Designing a helical minibinder for a Burkholderiales isomerase

How do you cover a greasy protein surface without stranding the charges around it? The site on this Burkholderiales isomerase mixes aromatic rings, leucines and valines with lysines, an arginine and an aspartate. Nonpolar groups gain from leaving water, while polar ones need new partners when they do.

The target sequence is: MSTLPGEPKSQDPRLQRLIDFYEQLQPAHLDKLDRIYSDDVRFKDPFNDVSGLPAVRHIFSHMFNTVQAPRFVVQHAVSDADQGFLTWDFHFSSKGSTFEVHGATRVTFAADGRVALHRDYWDVAEELYEKLPVLGSLMRWLKRRARG

The starting binder, 65 residues long, meets the site with two helices: SNEENLFQARLAIIAVKQAIYATRQFIREELAKGNLSKEEVKETLERLRPAIEQAAEFIKEKLAQ

In silico complex, binder last:
Amino acid sequence: MSTLPGEPKSQDPRLQRLIDFYEQLQPAHLDKLDRIYSDDVRFKDPFNDVSGLPAVRHIFSHMFNTVQAPRFVVQHAVSDADQGFLTWDFHFSSKGSTFEVHGATRVTFAADGRVALHRDYWDVAEELYEKLPVLGSLMRWLKRRARG
Amino acid sequence: SNEENLFQARLAIIAVKQAIYATRQFIREELAKGNLSKEEVKETLERLRPAIEQAAEFIKEKLAQ
């Protein structure tokens, strides 16, 4: 299976490799995580704080078992020295509803260019507010009041 | 599935954290601009409470399955 390269979004090949991994993510790619992450990678997100490739594979595998049609779109990417930063939108379906999570990833690259530290920050999916309308109303009210 | 329910509960937890942060930032910024009285701060926080309660019920429902 081949994936067509997306339009480059970073001039840093270490960061571009991560972008390509995100945007072309499929279950088959979980066998190649050692090309992206160091063997001793530390991986953190709002719900996980794990180390090592087997644990990271489990996080991604769990995602594929939990949501339908997962798809990342990277919006911005910057790097400096051994640090990288992405912003992204994550689209998926769950129980017949479609969702979008907005988020960011901060990474530290090891000397060989693989990711040694990976930290995700997630923003709320718009479709979740349909299930939490009081929360959604609060967020809209705050926005209106800040303008006026 | 149970995994789907757990995932939605986790998203709701993130949504609550974001709402708290947004409310705190709104209050801080509007007070700095002189646009918000102490009474209006209280009212803003009272709008946050039922949003958190709704999310807590949603989370409990998802975790019970």
């Amino acid at each position: 299976m081949s994936t067509l390269p997306g339009e480059p979004k970073s001039q840093d090949p270490r960061l571009q490799r991560l972008i390509d991994f995100y945007e072309q993510l499929q279950p088959a790619h979980l066998d190649k995580l050692d090309r992206i992450y160091s063997d001793d990678v530390r991986f953190k997100d709002p719900f996980n704080d794990v180390s090592g490739l087997p644990a990271v594979r489990h996080i991604f595998s769990h995602m594929f078992n939990t949501v339908q049609a997962p798809r990342f779109v990277v919006q911005h990417a910057v790097s400096d020295a051994d640090q990288g930063f992405l912003t992204w939108d994550f689209h998926f379906s769950s129980k017949g509803s479609t969702f979008e999570v907005h988020g960011a990833t901060r990474v530290t690259f090891a000397a060989d260019g693989r990711v040694a530290l990976h930290r995700d920050y997630w923003d709320v999916a718009e479709e979740l507010y349909e299930k939490l309308p009081v929360l959604g109303s609060l967020m809209r009210w705050l926005k209106r009041r800040a303008r006026g | 599935s149970n995994e789907e329910n757990l995932f939605q509960a986790r998203l709701a937890i993130i949504a609550v954290k974001q709402a708290i942060y947004a409310t705190r930032q709104f209050i801080r910024e509007e007070l700095a601009k002189g646009n918000l009285s102490k009474e209006e701060v209280k009212e803003t926080l009272e709008r946050l409470r039922p949003a958190i309660e709704q999310a807590a019920e949603f989370i409990k429902e998802k975790l019970a399955q």

All the structures and binding effects here come from computer prediction, not from laboratory experiments.

What happens with Q18T and F58V? The variant ranks lower and is dropped. On the binder's first helix, Q18 hydrogen bonds to target D123 and the backbone of W122 and V124. On the second, F58 rests against target L128, K131 and L132. The shorter replacements probably cannot reach as far, though the variant has no reliable pose to confirm it.

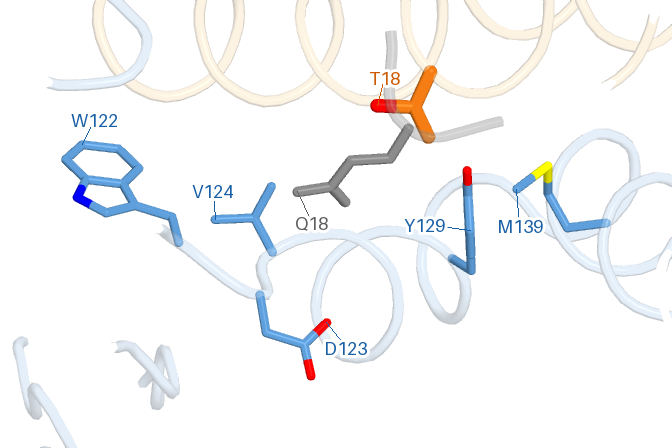
Q18T near target W122, D123 and V124, with the old side chain gray, the new one orange and target residues blue. These views use one predicted model apiece and draw its polar contacts as dashes; the discussion ignores those that don't recur across predictions.

How about A15L with Q54F? This round also ranks worse than the start, with an uncertain pose. Binder A15 sits against target V124, where leucine may be crowded. Binder Q54 hydrogen bonds to the backbone of target V134 and L135, which a phenylalanine side chain cannot do.

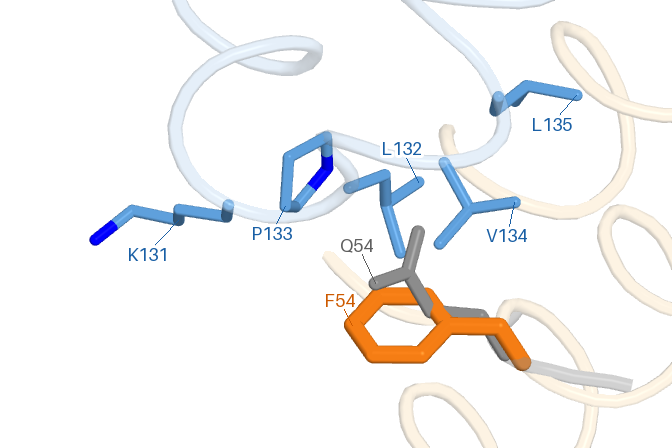
Q54F laid onto the earlier pose, beside target L132, P133, V134 and L135.

What do N5E and Q54E do? They rank higher, and this becomes the working design. Binder position 5 trades its hydrogen bond with target K95 for a salt bridge, a plausible source of the gain, although neither edit is tested alone. E54 keeps glutamine's contacts, including the backbone hydrogen bonds, while binder P50 loses its packing against target V134.

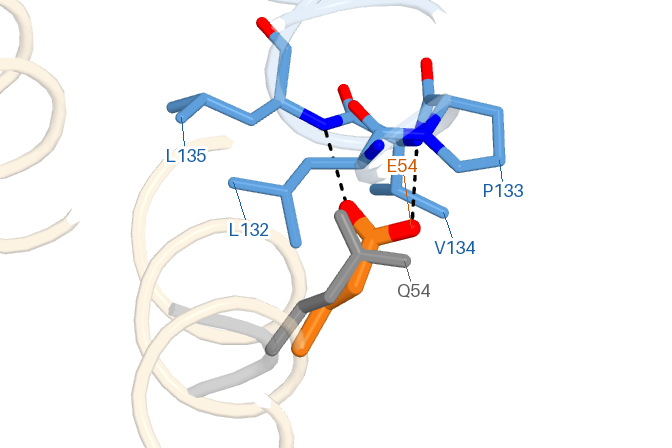
Q54E beside target L132, P133, V134 and L135.

What follows from E5R, A15L and R47M? They are predicted to diminish binding and are discarded. No dependable pose emerges, but arginine would put a positive charge by target K95, and methionine replaces a side chain that lies against target W141. A15L has now appeared in two losing variants, both times with other edits.

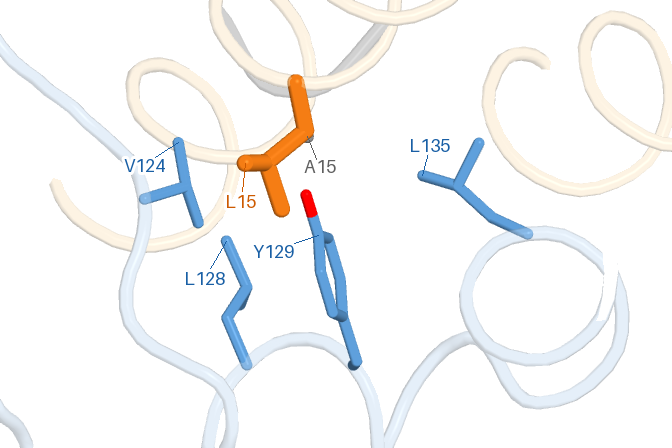
A15L overlaid on the earlier pose, near target V124, L128, Y129 and L135.

How do E5D, T23V and K42E fare? They rank better, and all three carry forward. Binder D5 keeps the salt bridge to target K95 and adds packing against it. On the first helix, swapping threonine's hydroxyl for a methyl lets V23 settle against target L138 and L142, which T23 only grazed, a sensible match for leucines. Position 42 has no lasting target contact either way. Binder Q18 also shifts its hydrogen bonding from target W122's backbone to D123, and P50 regains target V134.

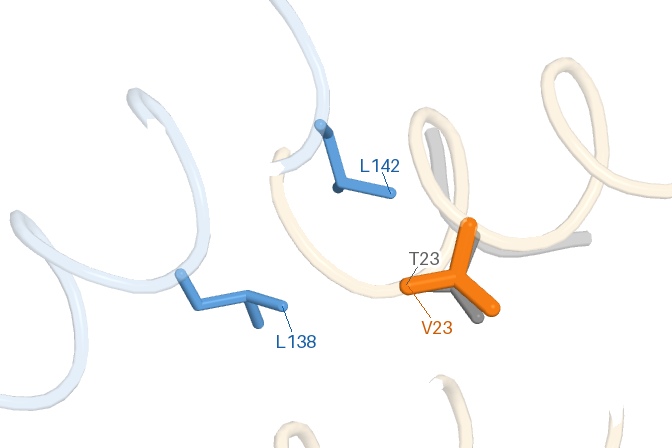
T23V next to target L138 and L142.

And A12T with P50A? The pair is predicted to boost binding and joins the working design. Binder T12 reaches target L132, which alanine only brushed, while A50 gives up most of proline's contact with target V134. Binder L11 and F58 gain packing on target F92 and L128 respectively, which may outweigh L11 and I14 leaving target V124 and Q18 losing its bond to D123.

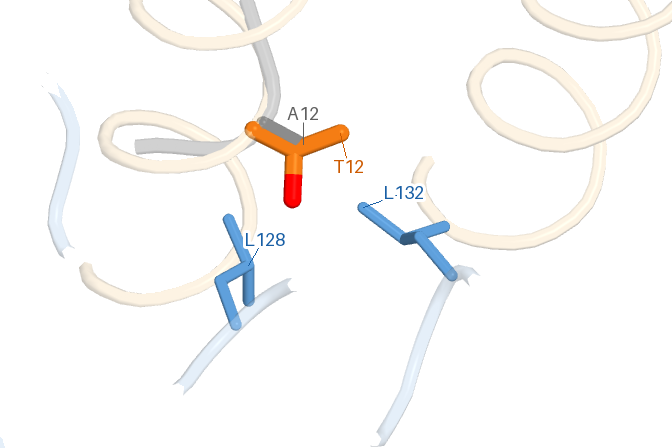
A12T beside target L128 and L132.

What if F7L and Q8L put two leucines on the first helix? The result ranks far lower and is set aside. Binder F7 nestles among target V67, F92 and W122, whereas L7 meets only T66. L8 cannot make glutamine's hydrogen bond to target S94. Leucine seems a poor substitute for either an aromatic ring or a polar tip here.

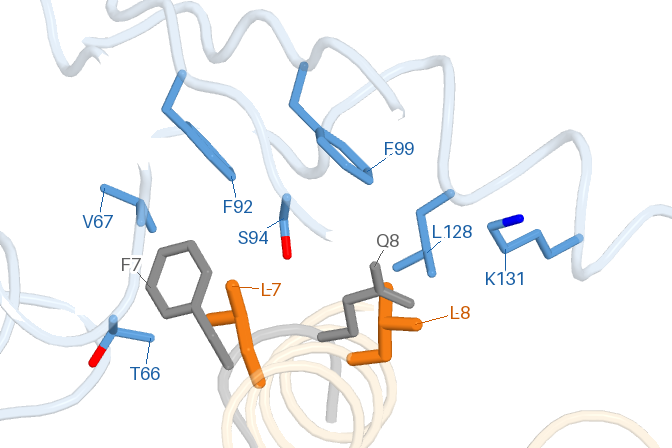
F7L and Q8L among target T66, V67, F92 and S94.

What about E43L and L48Y on the second helix? They rank far worse, so the working design stands. Binder E43 lies against target W141, and L48 against L138. Tyrosine may be too bulky or polar for that spot, but with no trustworthy pose this is a guess.

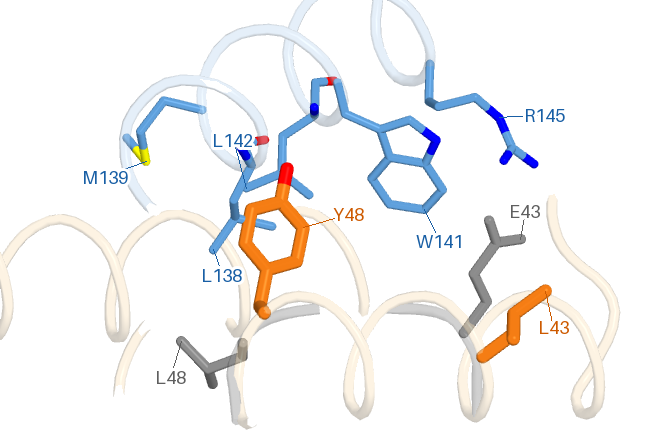
L48Y and E43L laid onto the earlier pose, near target L138, W141 and L142.

Where do Q8E and Q18K lead? The variant ranks higher and becomes the working design. Binder E8 keeps the hydrogen bond to target S94 and adds a salt bridge to K131. Q18, by now only skimming target M139, gives way to a lysine that pairs with D123 and lies along V124 and M139. Each new charge finds an opposite one, so both may contribute.

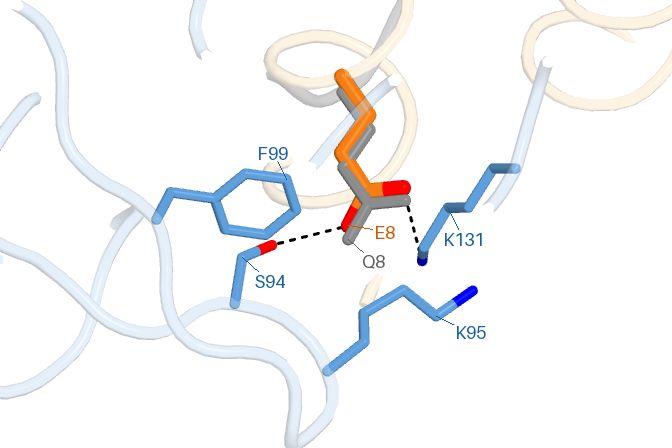
Q8E with target S94, K95, F99 and K131.

How does the site take E8H and E40R? They are predicted to diminish binding sharply and are not kept. The pose is unresolved, but both edits remove acids that form salt bridges, binder E8 with target K131 and E40 with R145. Arginine could also repel R145.

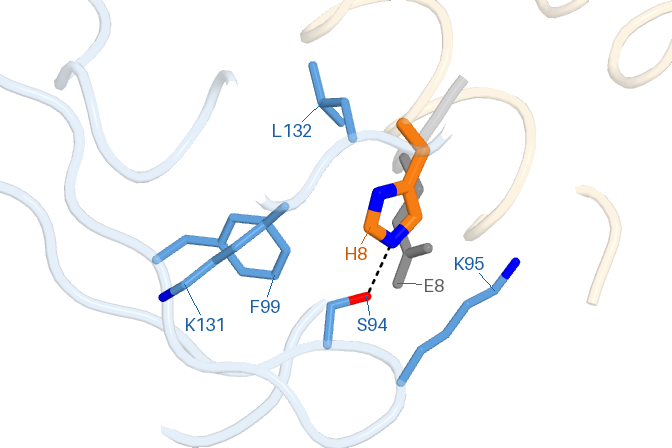
E8H near target S94, K95 and K131.

What comes of E3S and V16N? This round ranks far lower and is dropped, again without a clear pose. Near the binder's N terminus, E3 hydrogen bonds to target H62 and leans on T66, perhaps beyond serine's reach. Binder V16 hardly meets target L135, so any cost of asparagine might lie in a less stable helix.

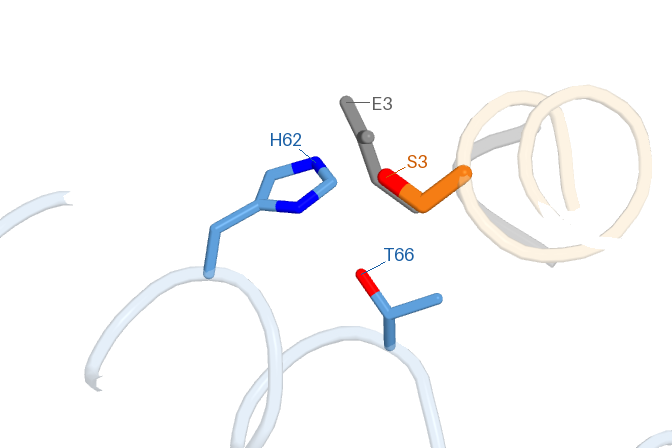
E3S beside target H62 and T66.

What is the effect of E4S with D5N? The variant ranks far worse and is rejected. Binder S4 still touches target S94 but loses E4's packing and backbone hydrogen bond with K95. Neutral N5 loses the K95 salt bridge and finds no stable partner. Binder F7 also leaves target W122, and L11 leaves F92, suggesting that these acids help seat the helix.

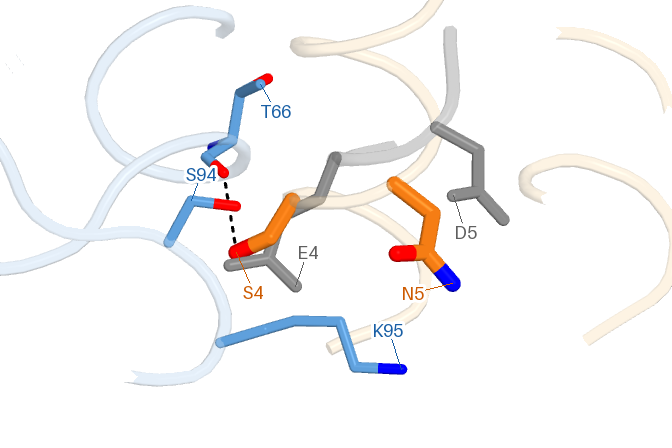
E4S and D5N near target T66, S94 and K95.

How do T12S and A55L compare with the working design? They rank far lower, so neither stays. Without threonine's methyl, binder S12 only grazes target L128 and L132, and L55 engages L132 no better than alanine did. Binder F58 also loses target L128. Looser packing may contribute, though these modest changes do not fully explain so large a drop.

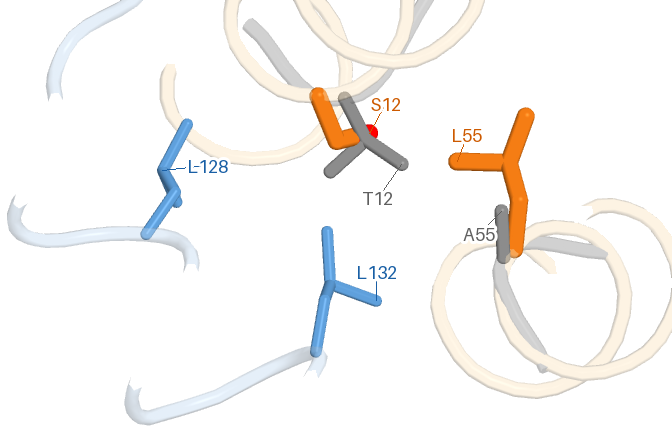
T12S and A55L beside target L128 and L132.

What do the larger rings of F7W and L11Y bring? They are predicted to diminish binding greatly and are discarded. Binder W7 keeps target F92 and gains F47 but leaves T66, V67 and W122. Y11 gives up target F92 while adding other packing and hydrogen bonds to the backbone of D123 and A125. Meanwhile binder K18 loses its salt bridge to target D123, and E3 its bond to H62. The new contacts apparently displace more useful ones.

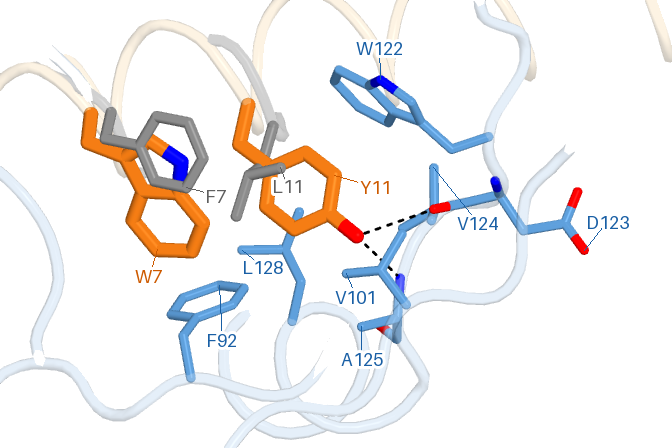
L11Y and F7W among target F92, W122, D123 and A125.

What happens with R10V and E43I? The pair ranks far worse and is not adopted. Binder R10 had rested on target F47, but the binder now shifts, with V10 against target V78 and F85, outside the original site. Position 43 loses its faint touch on target W141. Arginine's long side chain may help hold the original placement.

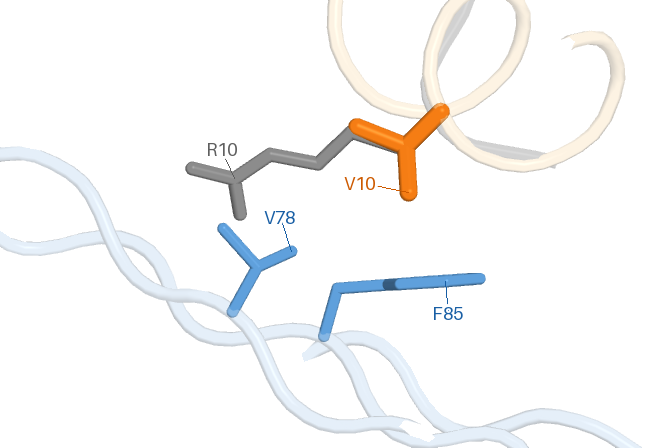
R10V near target V78 and F85, with the old binder laid onto the new pose.

And D5W, E54R and A55V together? They rank far lower, leaving the working design unchanged. There is no reliable pose, but tryptophan cannot form the salt bridge with target K95. Arginine probably suits the backbone of target V134 and L135 poorly, since NH groups at the start of a helix need an acceptor. Binder A55 only brushes target L132, so valine's role is unclear.

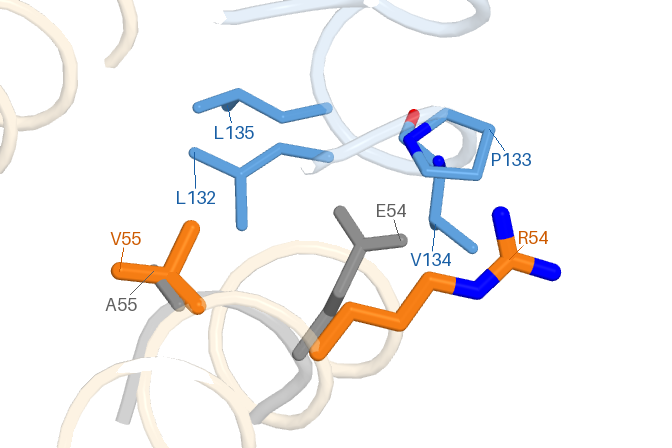
E54R and A55V overlaid on the earlier pose, beside target L132, P133, V134 and L135.

The best design is the one reached with Q8E and Q18K. It ranks far better than the start, has a confidently predicted interface, and carries N5D, Q8E, A12T, Q18K, T23V, K42E, P50A and Q54E.

Its sequence is: SNEEDLFEARLTIIAVKKAIYAVRQFIREELAKGNLSKEEVEETLERLRAAIEEAAEFIKEKLAQ

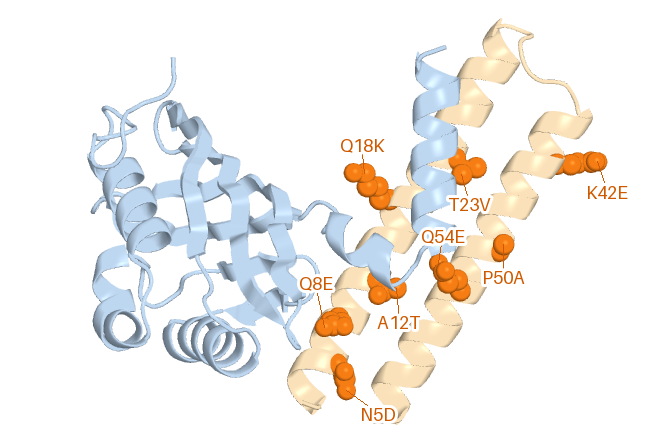
The final complex, with the target pale blue, the binder pale orange and side chains that differ from the start as orange spheres.

For this target, the predictions favor a closely fitted nonpolar center, with the caveat that every edit was tested in company. On the binder's first helix, F7, L11 and I14 cover the target's aromatic patch of F47, F92 and W122, helped by R10. T12 meets target L132, and V23 and F26 meet L142. On the second helix, L48, A51 and F58 cover the target's stretch from L128 to L138.

Around that center, they favor matched polar partners: acids at binder positions 5, 8 and 40 for target K95, K131 and R145, lysine at 18 for target D123, and hydrogen bond acceptors at 3, 4 and 54. They argue against removing or reversing those charges, shortening the side chains at 7, 10 or 58, and adding bulk at 7, 11, 15, 48 or 55.